# A nanobody against a bacterial acyl-CoA thioesterase

The target is a bacterial acyl-CoA thioesterase, a type of enzyme that splits acyl-CoA into a free acid and coenzyme A.

Target sequence: MKFYIQKRVYYHDTDCGGVVYYASYLKHLEEARSEYCVHKGIDLKQLSEKGIYFVVARIEVDYKSAANYWDILKITAEVKEVRRSSLIFEQQIYKEDKLLVSAKTYWVCVNKKFKPVSIPQEIRKKLQ

Starting nanobody: EVQLVESGGGLVQAGGSLRLSCVASGINVELEALAWYRQPPGNERDWVATIIPDRTAYADSVKGRFTVSRDNAKNTLYLQMNSLEPEDTATYYCWDILRDIWGQGTLVTVSS

Here is the predicted structure of the unmutated complex.
Amino acid sequence: MKFYIQKRVYYHDTDCGGVVYYASYLKHLEEARSEYCVHKGIDLKQLSEKGIYFVVARIEVDYKSAANYWDILKITAEVKEVRRSSLIFEQQIYKEDKLLVSAKTYWVCVNKKFKPVSIPQEIRKKLQ
Amino acid sequence: EVQLVESGGGLVQAGGSLRLSCVASGINVELEALAWYRQPPGNERDWVATIIPDRTAYADSVKGRFTVSRDNAKNTLYLQMNSLEPEDTATYYCWDILRDIWGQGTLVTVSS
Repeated sequence: MKFYIQKRVYYHDTDCGGVVYYASYLKHLEEARSEYCVHKGIDLKQLSEKGIYFVVARIEVDYKSAANYWDILKITAEVKEVRRSSLIFEQQIYKEDKLLVSAKTYWVCVNKKFKPVSIPQEIRKKLQ
Repeated sequence: EVQLVESGGGLVQAGGSLRLSCVASGINVELEALAWYRQPPGNERDWVATIIPDRTAYADSVKGRFTVSRDNAKNTLYLQMNSLEPEDTATYYCWDILRDIWGQGTLVTVSS
């Protein structure tokens, strides 16, 4: 069973017709990745204090159906693959049982200067 | 299959310029997270530059002298190197960050 968060759609997520903006889905996907890290015991704030960051290098999004004002969305997150300096999230957004959005999000581990660095071993273990 | 092939290396005098090419196949250079690294003789690989869509960063030692660019029509990543110094002597590699794939490298020699 995939980890997920739930979010209610508010007007600030939508156009004037109550339909969710494409960009609002990206924010929900990001929140789900952050909460996934919390769930796995990965402290992103502590990593940033050590000068280690994960940045989005690529996101592939397939928008299948729209969400509307007041809908409750399930936003999933699962790490599909971990490489030396990168990892891939696989993510979906559902309204009830209906798939609305499918995404793959590629993270690169970098330092403060945006130099790629290896993902720390303690983090790799937590992603297993 | 993803392949990266560097070219454009050679001998150049200090103060000179050189443009390196990294021709990609199996990926779209415009959309990828790529980097330039260099390996001075007898030393480890040093980071030169990172390029991700809409974002580029450089090592302090090359900032202001080196510029990364993409030619999407030729599926090629470039490294323009100006004001070259003997310390820039190295084999230069391009790297597909997400796939952890390296090119074979191109040698740059900067003479005094």

The site on the target combines strand residues (V55 to R58, S86, Y106, V108 and V110) with two loops, R83 to S85 and K113 to P116. Numbering runs sequentially along each chain, without an antibody scheme. All structures and binding outcomes here come from computation, not experiment.

Every swap is in the binder, and each mutant is compared with the parent sequence, the best design up to that point.

## CDR2, CDR3 and the target's loops

The first mutant is T50I. In CDR2, T50 rests against target F114 and hydrogen bonds to its backbone. Predicted recognition of the target is poorer than in the parent sequence. I50 touches target F114 and P116, but the hydrogen bond is gone, as is binder W47's contact with target K113. Isoleucine has no hydroxyl, and extra nonpolar contact apparently cannot replace it.

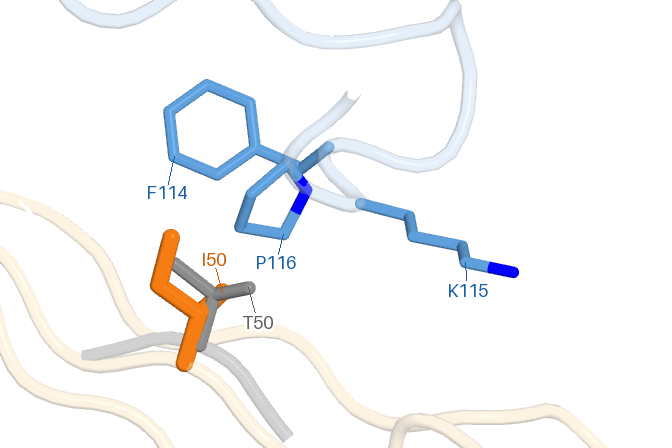
T50I beside target F114, K115 and P116, with the old side chain gray, the new one orange and target residues blue. Here and below, any dashes link polar atoms that lie close in one sampled model; the description keeps to bonds found in a majority of the models.

R55E/R99D exchanges two arginines for acids. R55 lies on target F114, while R99 in CDR3 sits near the like charge of target R58. The prediction is essentially no change in affinity, so the parent stays. E55 still touches F114 and D99 forms salt bridges with target R58 and R83, but binder T50 stops packing on F114. Exposed salt bridges often add little, since water already satisfies the charges.

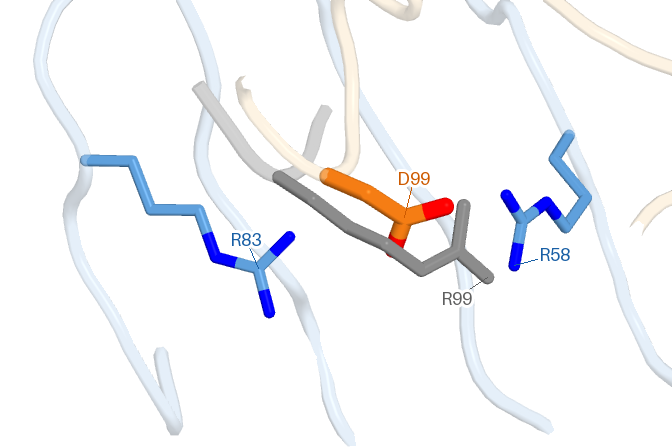
R99D with target R58 and R83.

In I52V/R55Y, both old residues touch target F114, and I52 also reaches target A57. The pair is predicted to strongly disfavor binding. Both replacements keep F114, and binder L98 picks up target V108, but the shorter V52 misses A57. A gap there or the bulky tyrosine could be responsible.

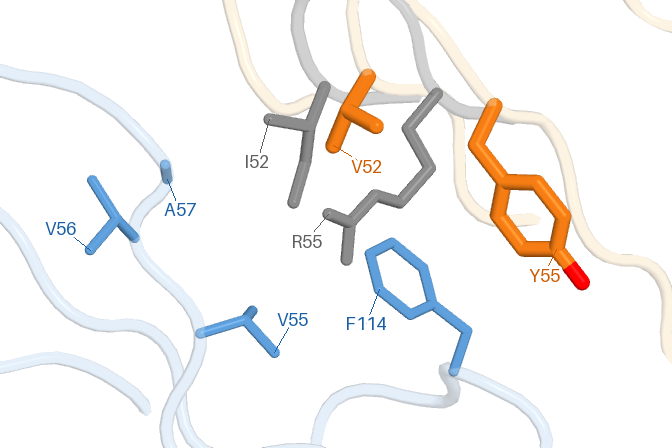
I52V/R55Y with target V55, V56, A57 and F114.

## Facing target A57 and R58

L31M changes a CDR1 leucine that only grazes target R58. Modelled recognition is about equal to the parent's. Methionine brushes target A57 and R58, probably too lightly to matter.

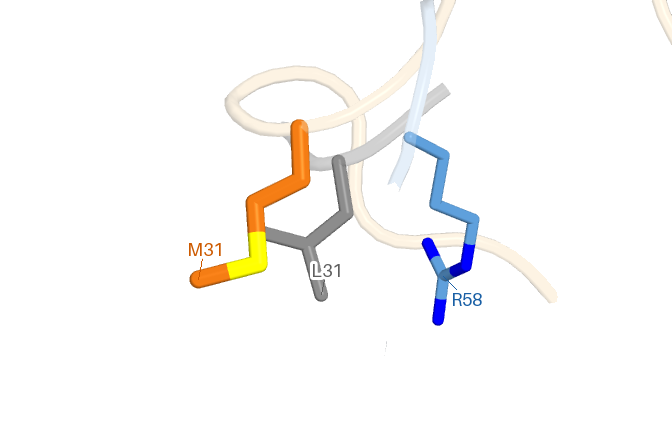
L31M beside target R58.

L98D alters a CDR3 residue that nestles against target A57, R58 and Y106, while its backbone hydrogen bonds to target R83 and S86. The prediction flags an affinity loss. D98 retains only faint contact with R83 and S86. Despite the nearby arginines, this spot seems to need nonpolar bulk, which a short, charged side chain cannot supply.

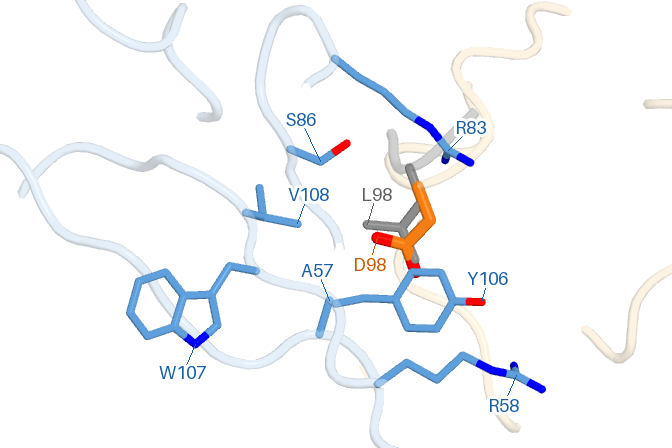
L98D among target A57, R58, R83, S86, Y106, W107 and V108.

## Around target F114 and R58

L34F/A57G pairs a CDR1 residue that has no lasting target contact with the binder's A57, which leans on target F114. Together the swaps favor binding in the model, and this mutant becomes the parent sequence. F34 makes no steady contact either, and G57 only skims target K113 and F114. However, binder L31 now settles on target R58 and binder P53 on target A57. The loops may have shifted, though neither swap can be credited alone.

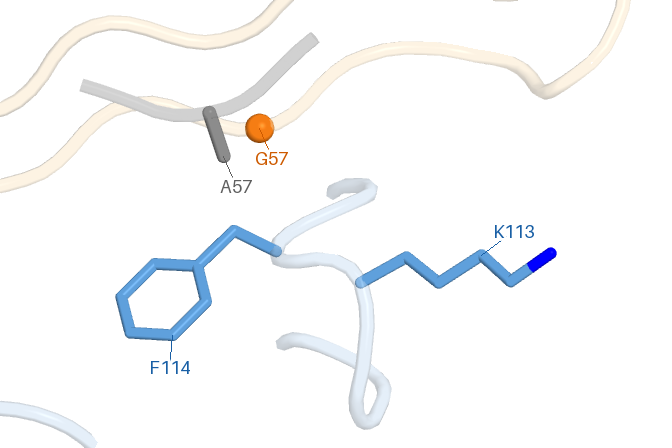
Binder swap A57G beside target K113 and F114.

R55E/G57V changes the arginine lying on target F114 and the glycine skimming it. Predicted recognition falls below the parent's. V57 meets F114 and binder T50 gains target P116, but E55 loses steady contact and binder W47 comes off F114. Since R55E appeared earlier in a neutral mutant, crowding by the branched valine is the likelier cause.

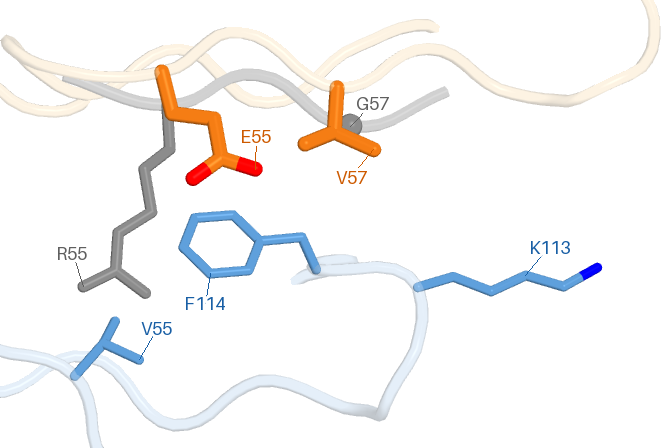
G57V/R55E with target V55, K113 and F114.

In L31M/L98F, L31 starts on target R58, and L98 on target A57 and Y106, with backbone bonds to R83 and S86. Affinity is expected to stay about the same, and the parent is kept. M31 adds a backbone hydrogen bond to R58. F98 spreads over target A57, R58, Y106 and V108 but gives up the backbone bonds, so gains and losses may cancel.

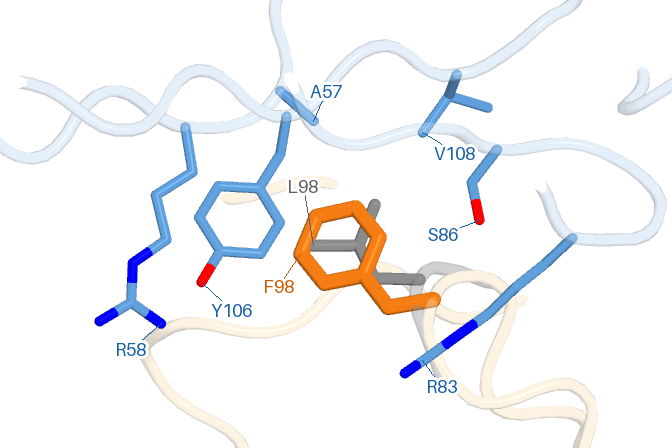
L98F among target A57, R58, R83, S86, Y106 and V108.

G57A/R99Q restores alanine where glycine skims target K113 and F114, and removes the positive charge near target R58. The combination is predicted to favor binding and becomes the parent sequence, with F34 carried along. Binder A57 rests on F114 again, Q99 hydrogen bonds to target R83, and T50 reaches target P116, though a few packing contacts disappear elsewhere. Relieved repulsion may help, but R99D also removed it in a mutant with no predicted gain, so the credit remains shared.

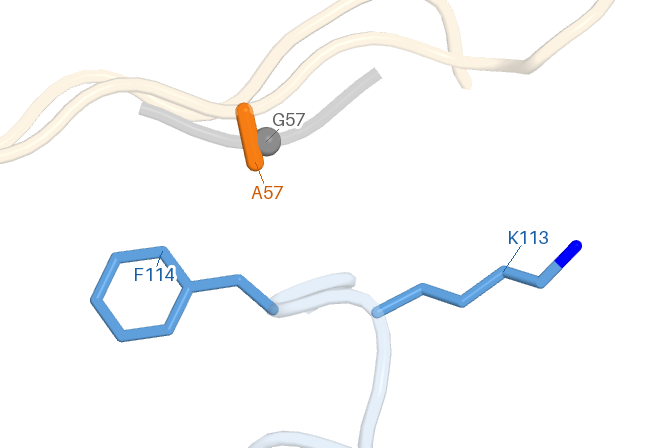
G57A beside target K113 and F114.

## The center and rim of the interface

T50E/L98R places charges at two central positions. T50 holds target F114 and P116, and L98 lies against target R58 and Y106. Predicted recognition is far poorer than the parent's. The model finds no reliable bound arrangement, so new contacts cannot be read. Burying two charges in largely nonpolar surroundings is a plausible cause.

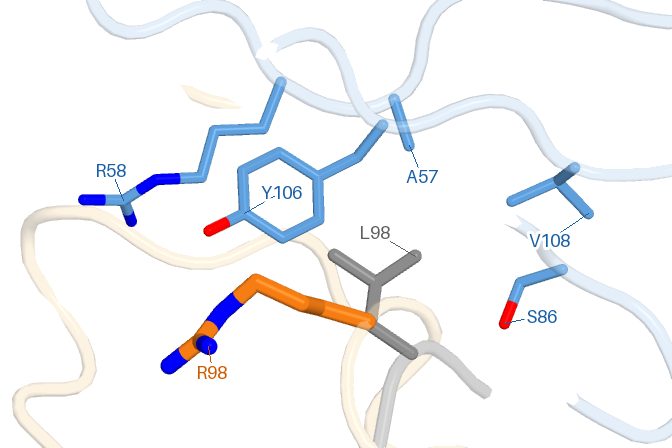
L98R with target A57, R58, S86, Y106 and V108.

D54E lengthens a CDR2 acid that has no steady contact with the target. The model flags no real change in affinity. E54 also stays clear of the target, which probably explains the indifference.

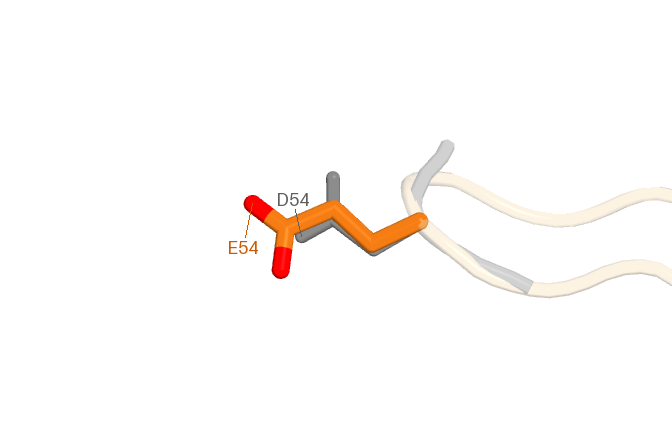
D54E, with no target residue close enough to draw.

E32D/L98R shortens the CDR1 acid that forms a salt bridge with target R58, and replaces the leucine on target R58 and Y106. The swaps disfavor binding in the prediction. D32 loses its bridge. R98 keeps Y106 and the backbone bond to target R83, but not the one to S86, and binder T50 stops packing on target F114 and P116. Both the shorter reach and an added positive charge among arginines could contribute.

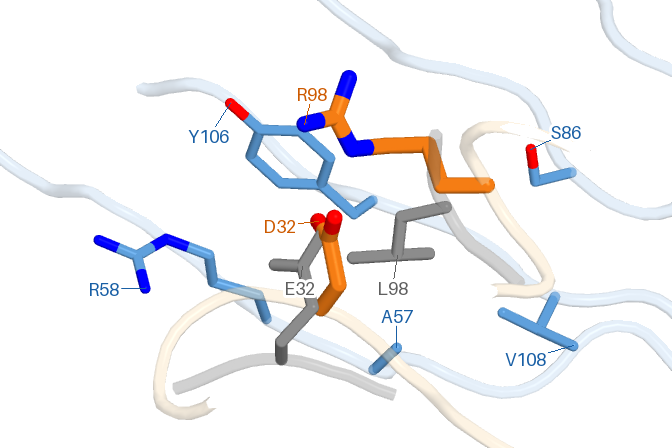
L98R/E32D with target A57, R58, S86, Y106 and V108.

L31I replaces a leucine that now just brushes target A57 and R58. Computed recognition matches the parent's. I31 sits more firmly on R58, but as with methionine, the choice of nonpolar side chain here seems to matter little.

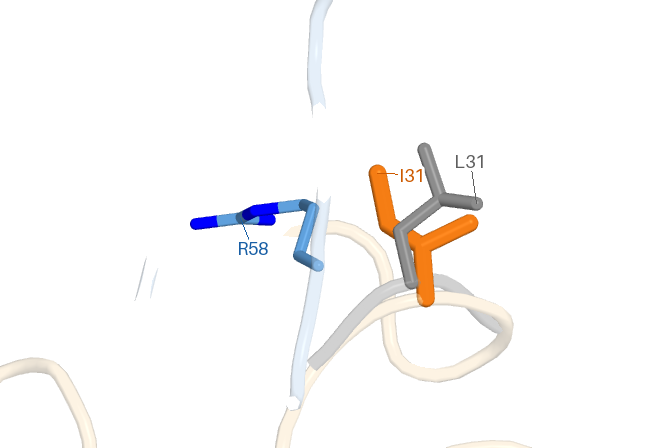
L31I beside target R58.

## The edges of CDR2 and CDR3

P53N replaces a CDR2 proline in marginal contact with target A57. The prediction flags an affinity gain, and the mutant becomes the parent sequence. N53 hydrogen bonds to the backbone of target V56. Binder L31 also settles on target R58 and I52 on target V108, while W47 leaves target P116. Unlike proline, asparagine can donate hydrogen bonds, which likely suits the exposed backbone of this strand.

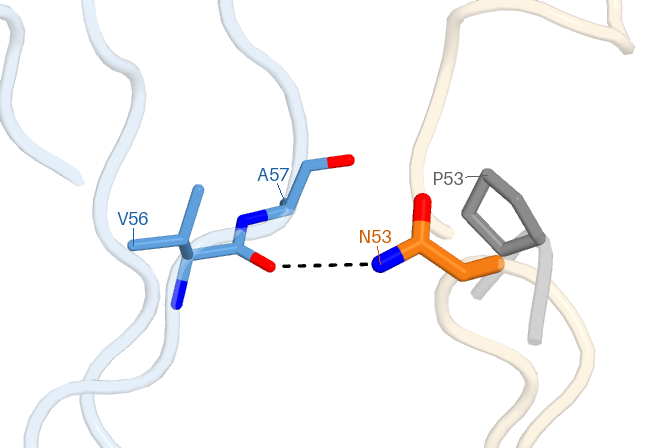
P53N beside target V56 and A57.

A57V/D100Q changes the binder alanine on target F114 and the CDR3 aspartate that pairs with target R84. The swaps are predicted to strongly disfavor binding. V57 still touches F114. Q100 lies against target R83 and R84 and hydrogen bonds to the R84 backbone, but cannot form a salt bridge. That loss may matter, although valine at 57 also featured in an earlier setback.

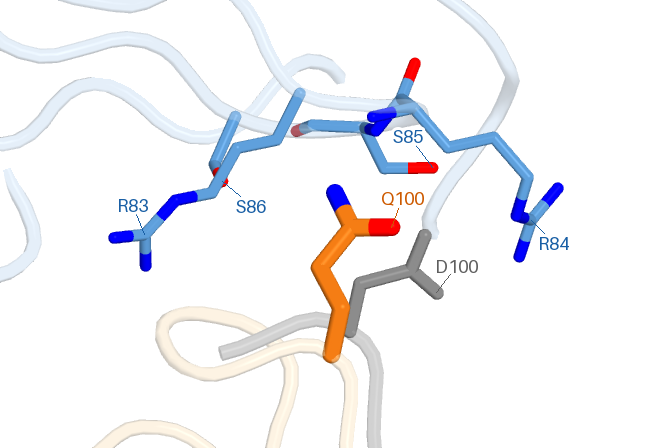
D100Q with target R83, R84, S85 and S86.

R55L puts leucine where arginine lies on target F114. Predicted recognition is about the same, and the parent stays. L55 keeps the contact, suggesting that arginine's hydrocarbon stem does the work and its charge is dispensable.

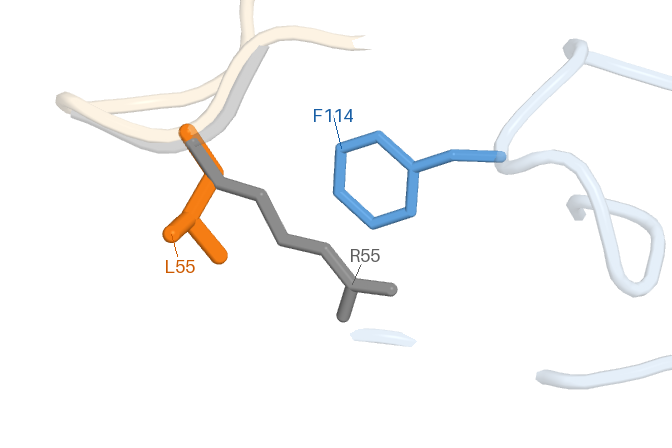
R55L beside target F114.

A57L/Q99I enlarges the binder alanine on target F114 and replaces a glutamine that by now only grazes target R83. The model flags an affinity loss. L57 still touches F114 and I99 still grazes R83, so the contacts do not explain the result. It does fit the pattern that every mutant with a residue larger than alanine at 57 fares worse, always alongside a second swap.

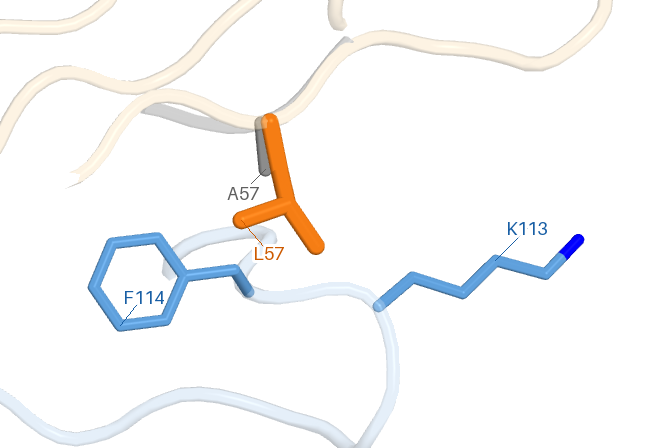
Binder swap A57L beside target K113 and F114.

## What this target wants

The best design overall carries L34F/P53N/R99Q. Its modelled interface is confident, and its predicted binding is far better than that of the starting nanobody.

Final sequence: EVQLVESGGGLVQAGGSLRLSCVASGINVELEAFAWYRQPPGNERDWVATIINDRTAYADSVKGRFTVSRDNAKNTLYLQMNSLEPEDTATYYCWDILQDIWGQGTLVTVSS

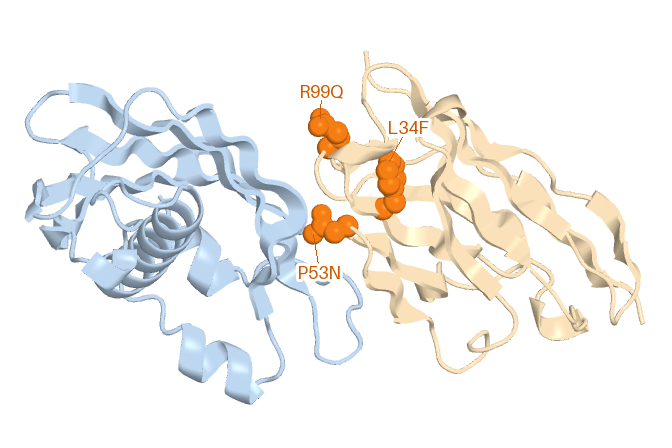
The whole final complex, with the target pale blue, the binder pale orange and side chains that differ from the start as orange spheres.

The predictions favor a nonpolar center secured by hydrogen bonds to the target's backbone. Around target F114, that means the hydroxyl of binder T50, isoleucine at 52 and probably nothing larger than alanine at 57. Binder W95 and I97 cover target P116, though neither was varied. Position 98 needs a bulky nonpolar residue against target Y106, with leucine working and phenylalanine apparently tolerated.

Toward the rim, the predictions favor asparagine at 53 for the backbone of target V56. The target's positive charges are met by binder acids: E32 for R58, D100 for R84 and the untested D60 for K113. F34 and a neutral, polar Q99 belong to improved mutants, but neither was tested alone. Binder positions 31, 54 and 55 accept the single swaps tried.

The changes to avoid, going by these predictions, are charge at 98, loss of the hydroxyl at 50 and bulk at 57. Shortening I52 or E32 and neutralizing D100 also look risky, although that evidence comes only from paired swaps.